# Nanobody replacements against an anti-sigma-factor antagonist

The target is an anti-sigma-factor antagonist from Magnetococcales, possibly a single domain of it.

Target sequence: MIDFSVNDSGDTGTLVLSGGVTIQHAVQLKETLLEGISVAKRLVVNLSDLEKADLTAVQLLCAAHRSLNDKGKSLDIEGNIADAWHSAVKDSGYTGCINTNDRSGLWTGEGN

Starting nanobody, numbered sequentially along the chain: EVQLVESGGGLVQAGGSLRLSCVASGIIVSKHAMAWYRQPPGNERDWVATIFRKNISYADSVKGRFTVSRDNAKNTLYLQMNSLEPEDTATYYCWDPRNQIWGQGTLVTVSS

Co-folded model of the target and the binder:
């Protein structure tokens, strides 16, 4: 499931990724990220209920993160990062965001 | 080209109601995030509400009084404003965040 909401001040968007988020969800995830970045000044992502992810999810979230960085902003994480996310990063070997601002370990595949 | 045209503003007594319309062209309102903002006289634009798919978020100051809806056949976004107060006096804009397009605005004046 891919769900997006805006906070009561209108400046922070929360993206919840739960269940399976894979190549089958690519169009939905891409469009949700594009709209979220455009609506909000700050993106908060919740990955705690993510059960399955793949390279597509990693690439799209990385693209969103880099887009926010280009505007002088960063992506924040709410709650724990599910093992499914860390596995997707490690299994894919994707490094597109490893040299970006990353206070959460989101892009290394390490460390709950 | 994306165009947004607001209407339905006017003078209303405190406690009254108005319904604003935003007719869109060049985008499909059901497929994109849309927002309402308002600009009180002499002040910055304030966020009022955002709608994306099934998710609607409201500023605390309007929750329970304002309702966003849309008519997909008419490609139109609505703002129903109930229990209006003088502090609601503002020019109301609809906003397409993805294309960064504002409407021309419609003035709402709430008198005591």
């Amino acid at each position: 499931m891919i769900d997006f909401s805006v906070n009561d001040s209108g400046d922070t968007g929360t993206l919840v990724l739960s269940g399976g988020v894979t190549i089958q969800h690519a169009v939905q995830l891409k469009e949700t990220l594009l709209e979220g970045i455009s609506v909000a000044k700050r993106l908060v992502v919740n990955l705690s209920d993510l059960e399955k992810a793949d390279l597509t999810a990693v690439q799209l979230l990385c693209a969103a993160h880099r887009s926010l960085n280009d505007k002088g902003k960063s992506l924040d994480i709410e709650g724990n990062i599910a093992d499914a996310w860390h596995s997707a990063v490690k299994d894919s070997g994707y490094t597109g965001c490893i040299n970006t601002n990353d206070r959460s370990g989101l892009w290394t595949g390490e460390g709950n | 080209e994306v165009q947004l045209v607001e209407s339905g503003g006017g003078l209303v007594q405190a406690g009254g109601s108005l319904r604003l319309s935003c007719v869109a062209s060049g985008i499909i309102v059901s497929k994109h995030a849309m927002a309402w903002y308002r600009q009180p006289p002499g002040n910055e634009r304030d966020w009022v509400a955002t709608i994306f798919r099934k998710n609607i978020s409201y500023a605390d100051s309007v929750k329970g009084r304002f309702t966003v809806s849309r008519d997909n056949a008419k490609n139109t976004l609505y703002l129903q404003m109930n229990s209006l107060e003088p502090e609601d006096t503002a020019t109301y804009y609809c906003w397409d965040p993805r294309n960064q397009i504002w409407g021309q605005g419609t003035l709402v004046t709430v008198s005591s």

All structures and binding changes here are computed predictions, not measurements.

## 1. Ser57Tyr

The binder's Ser57, in CDR2, rests against target Val6 and hydrogen-bonds to its backbone. Following Ser57Tyr, the nanobody is predicted to bind far more strongly, and this variant becomes the working design.

Tyr57 lies against target Phe4, Val6 and Glu35 and hydrogen-bonds to Glu35. The pose shifts: binder Ala33 and Thr50 reach target Val39, while binder His32 and Ala33 lose their hydrogen bonds to Glu35. Tyrosine probably helps by spanning the target's strand and helix, offering a ring to nonpolar side chains and a hydroxyl to the carboxylate.

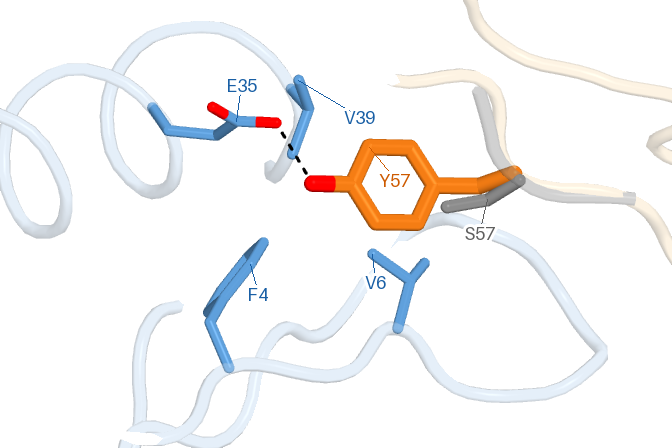
Ser57Tyr, with the old binder laid onto the new pose, shows the old side chain in gray, the new in orange, and target Phe4, Val6, Glu35 and Val39 in blue. Each close-up shows one of several predicted models, with close polar atoms joined by dashes; the text goes by what most predictions agree on, which may be fewer bonds.

## 2. Arg53Thr

Arg53, in CDR2, forms a salt bridge with target Glu31. Due to Arg53Thr, the predicted interaction is severely undermined, and the working design keeps arginine. No reliable pose emerges, perhaps because short, neutral threonine cannot replace the charge pairing.

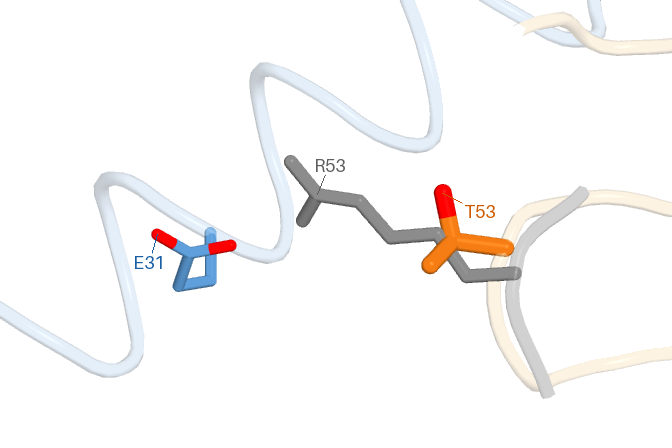
Arg53Thr is laid onto the earlier pose beside target Glu31.

## 3. Ala33Leu + Arg53Ser + Tyr57Gly

Ala33, in CDR1, sits against target Ser38 and Val39, while binder Arg53 pairs with target Glu31 and Tyr57 spans strand and helix. These replacements seem to hurt predicted binding badly and are dropped. The binder cannot be placed with confidence. Crowding by leucine, the missing charge or the missing ring could each be responsible.

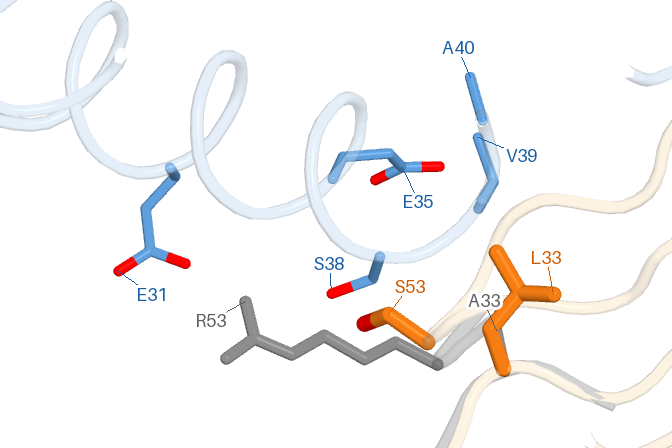
Ala33Leu + Arg53Ser is laid onto the earlier pose near target Glu31, Ser38 and Val39.

## 4. Phe52Ile + Pro97Glu

Phe52, in CDR2, covers target Glu35, Ser38 and Val39, and Pro97, in CDR3, grazes Ser38. Following both replacements, predicted binding is far weaker, so neither is kept. The pose is uncertain. Branched isoleucine may fit the helix less well than a flat ring, but its effect cannot be separated from the glutamate's.

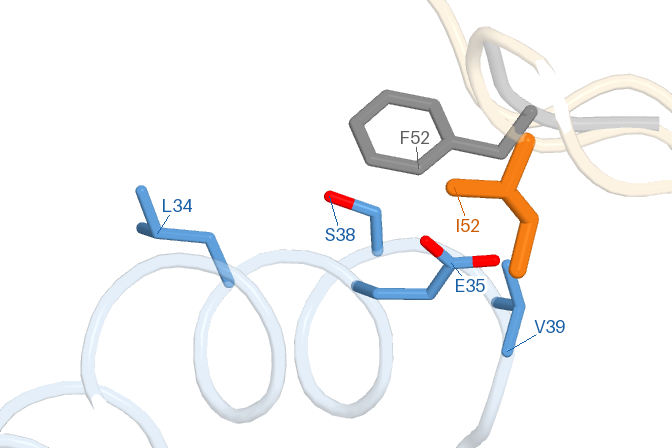
Phe52Ile is laid onto the earlier pose beside target Leu34, Glu35, Ser38 and Val39.

## 5. Phe52Trp + Asn55Arg + Tyr57Trp

These CDR2 residues all touch target Glu35, with Asn55 and Tyr57 hydrogen-bonding to it. With the three replacements, the modelled interaction is greatly undermined, and the working design stands. No dependable arrangement is found, possibly because the larger side chains cannot all fit around the same glutamate.

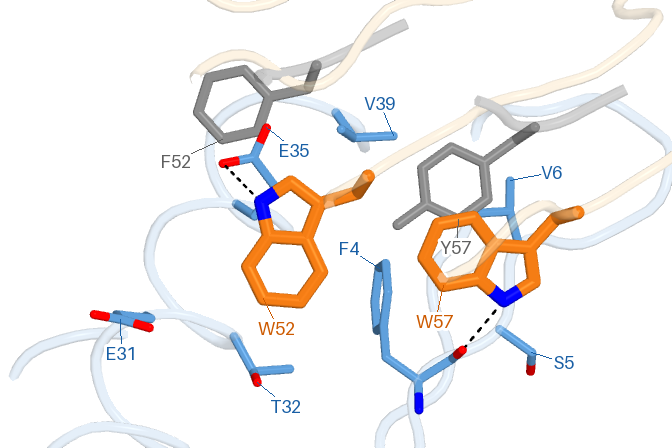
Phe52Trp + Tyr57Trp is shown with target Phe4, Val6, Glu35 and Val39.

## 6. Tyr57Lys

Binder Tyr57 contacts target Phe4 and Val6 as well as the acidic Glu35. Tyr57Lys seems to hurt predicted binding severely, so tyrosine stays. Lysine could in principle pair with Glu35, yet no convincing pose results. A complementary charge is apparently no substitute for the ring and its hydroxyl.

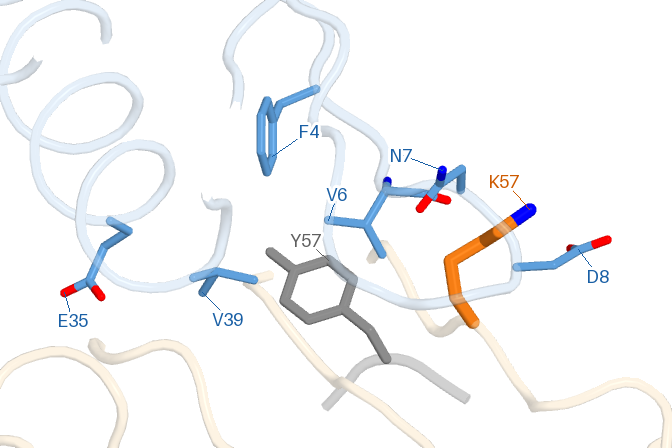
Tyr57Lys is shown with target Phe4, Val6, Asp8 and Glu35.

## 7. Pro97Thr + Arg98Asp

In CDR3, Pro97 brushes target Ser38. Arg98, which paired with target Glu35 in the starting pose, now has no steady partner. Following Pro97Thr + Arg98Asp, the nanobody is expected to bind more strongly, and both enter the working design.

Thr97 only skims target Ser38, Val39 and Lys73, and Asp98 skims Ser38. Such light contacts do not explain the gain. A more flexible loop or a more favorable charge near Lys73 might contribute.

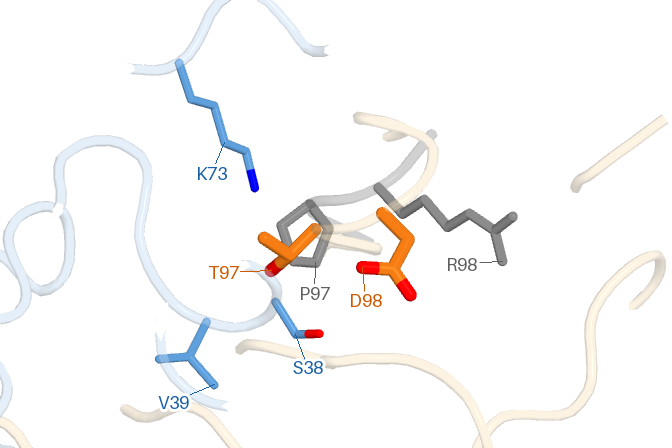
Pro97Thr + Arg98Asp is shown with target Ser38, Val39 and Lys73.

## 8. Phe52Arg + Arg53Gln + Ala59Val

In CDR2, Phe52 covers the target helix, Arg53 pairs with target Glu31, and Ala59 just reaches target Asp8. Due to these replacements, the predicted interaction is undermined, and the variant is set aside.

Arg52 keeps the helix contacts, adding a salt bridge to target Glu35 and a hydrogen bond to Ser38. However, Gln53 merely grazes Glu35, Val59 gains nothing, and binder Asp60 loses its hold on Asp8. The losses may outweigh the attractive new bonds.

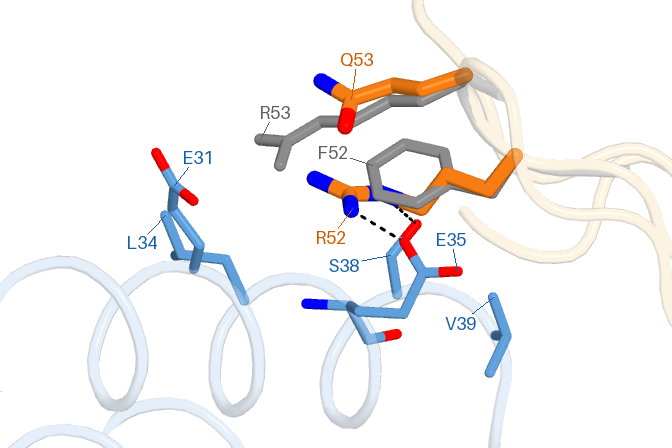
Phe52Arg + Arg53Gln is shown with target Glu31, Glu35, Ser38 and Val39.

## 9. Thr50Arg + Phe52Ile

Thr50 and Phe52, in CDR2, both lean on target Val39. Replacing them seems to hurt predicted binding, and the working design is unchanged.

The binder adopts a different pose. Arg50 hydrogen-bonds to the backbone of target Ile77 and Gly79, while Ile52 meets target Trp107 and Thr108. The move suggests that this pair fits the original site poorly.

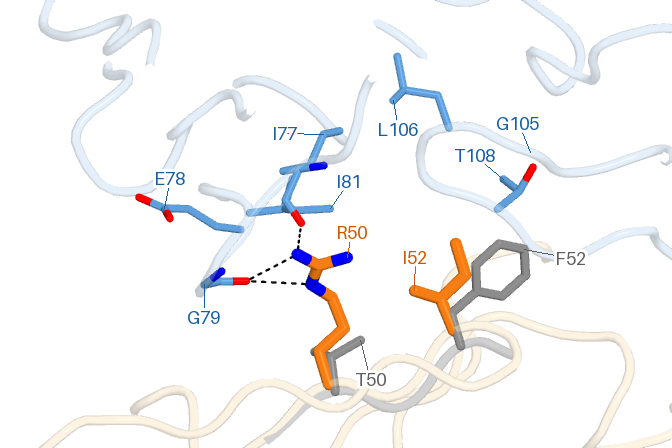
Thr50Arg + Phe52Ile, with the old binder laid onto the new pose, appears near target Ile77, Gly79, Ile81 and Thr108.

## 10. Ala33Trp + Tyr57Val

Binder Ala33 lies against target Ser38 and Val39, and Tyr57 against target Phe4, Val6 and Glu35. Following these replacements, computed binding is much weaker, and both are discarded. There is no trustworthy pose to inspect. Tryptophan may be too large for alanine's place, while valine lacks tyrosine's reach and hydroxyl.

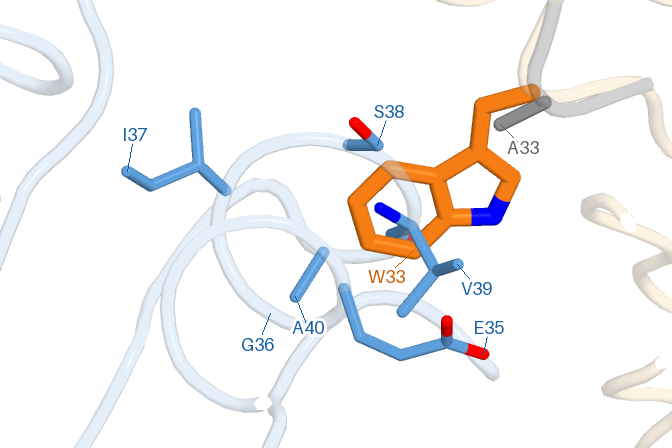
Ala33Trp is laid onto the earlier pose beside target Glu35, Ser38 and Val39.

## 11. Asn55Leu

Binder Asn55 touches target Glu35 and hydrogen-bonds to it. Due to Asn55Leu, the predicted interaction is sharply undermined, so asparagine stays.

Leucine still touches Glu35, but its side chain cannot donate a hydrogen bond, and binder Tyr57 loses its own bond to that glutamate. Since leucine and asparagine are similar in size, the amide probably matters as part of a polar network around Glu35.

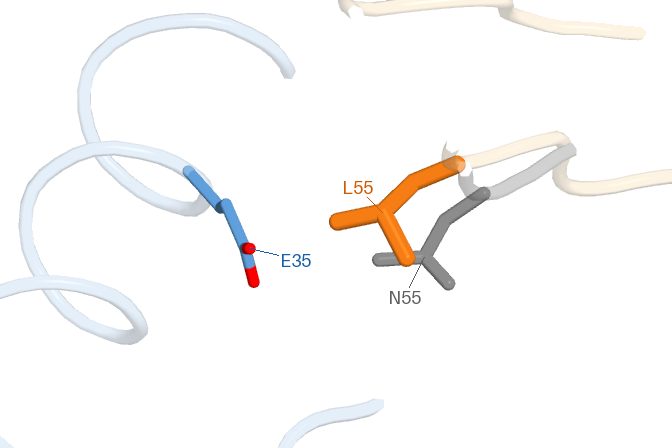
Asn55Leu is shown with target Glu35.

## 12. Ala33Phe + Thr97Glu

Binder Ala33 rests on target Ser38 and Val39, and Thr97 lightly touches those residues and target Lys73. This pair seems to hurt predicted binding greatly and is not kept. The placement is unresolved. Both a bulky residue 33 and Glu97 have appeared in earlier losses, but neither has been tried alone.

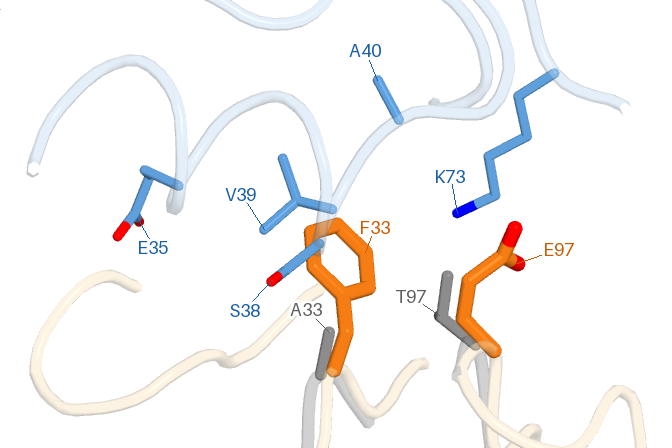
Ala33Phe + Thr97Glu is laid onto the earlier pose near target Ser38, Val39 and Lys73.

## 13. Phe52Lys

Binder Phe52 lies across target Glu35, Ser38 and Val39. Following Phe52Lys alone, the nanobody is predicted to bind far more weakly, and phenylalanine is retained. No clear pose forms. Flexible lysine probably lacks the flat surface this patch favors, which arginine's planar end may have partly supplied in variant 8.

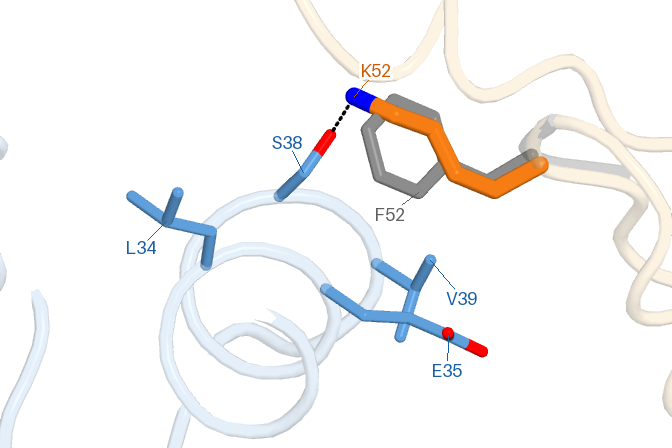
Phe52Lys is shown with target Leu34, Glu35, Ser38 and Val39.

## 14. Ala33Pro + Arg53Phe + Asp98Asn

Binder Ala33 contacts target Ser38 and Val39, Arg53 pairs with target Glu31, and Asp98 grazes Ser38. With these replacements, the modelled interaction is heavily undermined, and none is carried forward. Without a reliable pose the cause is unclear, though proline may distort CDR1 and phenylalanine cannot form the salt bridge.

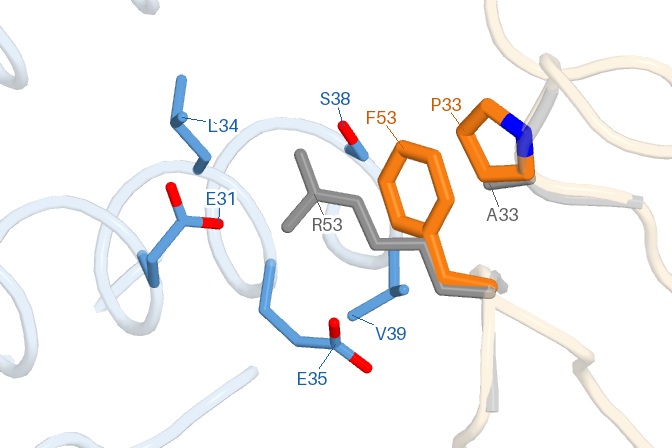
Ala33Pro + Arg53Phe is laid onto the earlier pose near target Glu31, Ser38 and Val39.

## 15. Phe52Ile + Tyr57Asn + Thr97Pro

Binder Phe52 and Tyr57 present their rings to target Glu35 and its surroundings, while Thr97 brushes the helix end. The combination seems to hurt predicted binding badly and is dropped. No settled complex emerges. Losing both rings is a plausible cause, although restoring Pro97 may also contribute.

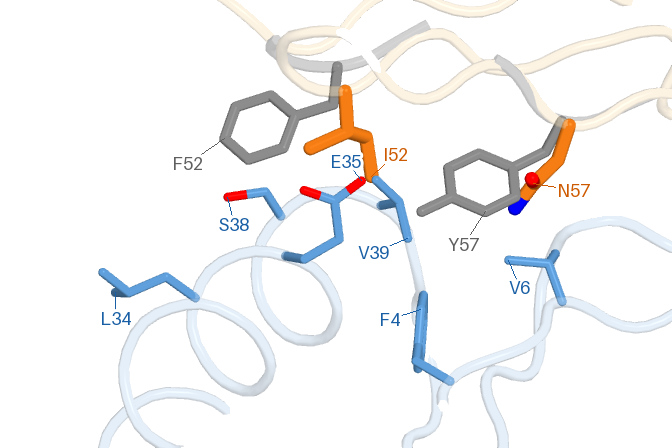
Phe52Ile + Tyr57Asn is laid onto the earlier pose near target Phe4, Val6, Glu35 and Val39.

## 16. Tyr57Gly

Binder Tyr57 links target Phe4 and Val6 with Glu35. Following Tyr57Gly, expected binding is far weaker, and the working design keeps tyrosine. The pose is again uncertain. This part of variant 3 is thus damaging by itself, probably because glycine removes the side-chain contacts and loosens the backbone.

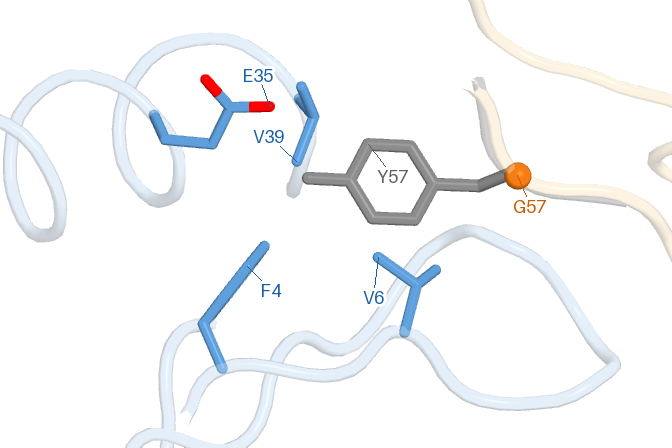
Tyr57Gly is laid onto the earlier pose beside target Phe4, Val6, Glu35 and Val39.

## 17. Arg53Tyr + Asn55Val + Tyr57Trp

Binder Arg53 pairs with target Glu31, while Asn55 and Tyr57 hydrogen-bond to target Glu35. Due to these replacements, the predicted interaction is severely undermined, and the working design stands. No credible pose is found. Tryptophan keeps position 57 aromatic, but the set likely disrupts the polar contacts to both glutamates.

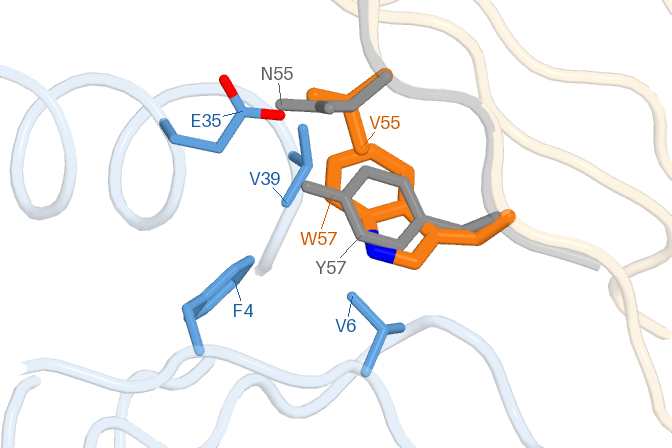
Asn55Val + Tyr57Trp is laid onto the earlier pose near target Phe4, Val6, Glu35 and Val39.

## 18. Lys31Glu + Thr97Asn + Gln100Glu

The binder's Lys31, in CDR1, has no steady target contact. In CDR3, Thr97 skims target Ser38, Val39 and Lys73, and Gln100 just reaches target Lys71. These replacements seem to help predicted binding, and all three join the working design.

Asn97 hydrogen-bonds to the backbone of target Ser38, while neither new glutamate finds a lasting partner. An amide suits the exposed backbone near a helix end, but the added negative charge could also act at a distance, so no single replacement earns the credit.

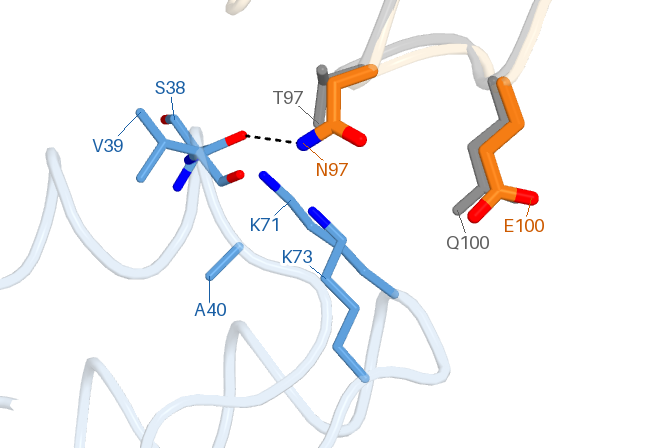
Thr97Asn + Gln100Glu is shown with target Ser38, Val39, Lys71 and Lys73.

## The final design and what the target wants

Variant 18 is the best overall, carrying Lys31Glu + Ser57Tyr + Pro97Asn + Arg98Asp + Gln100Glu relative to the start. Its predicted binding is far better than the starting design's, with moderate confidence in the modelled interface.

Final sequence: EVQLVESGGGLVQAGGSLRLSCVASGIIVSEHAMAWYRQPPGNERDWVATIFRKNIYYADSVKGRFTVSRDNAKNTLYLQMNSLEPEDTATYYCWDNDNEIWGQGTLVTVSS

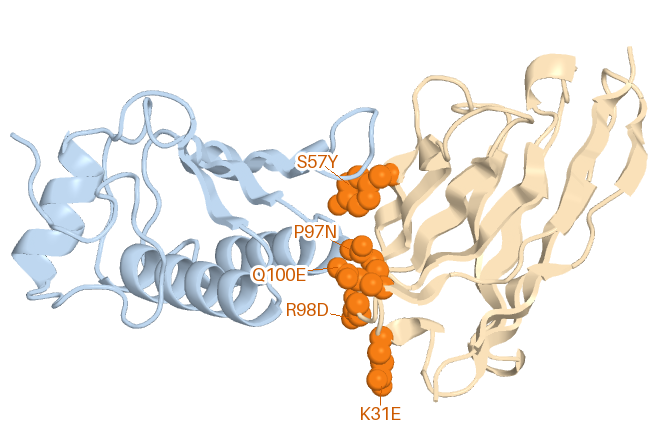
The final complex shows the target in pale blue and the binder in pale orange, with side chains that differ from the start as orange spheres.

The predictions favor an interface built around CDR2: tyrosine at 57 to span target Phe4, Val6 and Glu35, a flat phenylalanine at 52 against the helix, and a hydrogen-bonding asparagine at 55 beside Glu35. They also favor keeping Arg53, although its salt bridge to target Glu31 is not among the final contacts.

Around this core, the binder's small Ala33 and Thr50 meet target Val39, and framework Trp47 and Asp60, neither of them varied, contact the target loop at Asp8. In CDR3, the favored combination is Asn97 with acidic residues at 98 and 100.

The predictions argue most directly against lysine or glycine at binder position 57, lysine at 52, threonine at 53 and leucine at 55. Bulk at 33 or 50 and glutamate at 97 also look unfavorable, but that evidence comes only from combined replacements.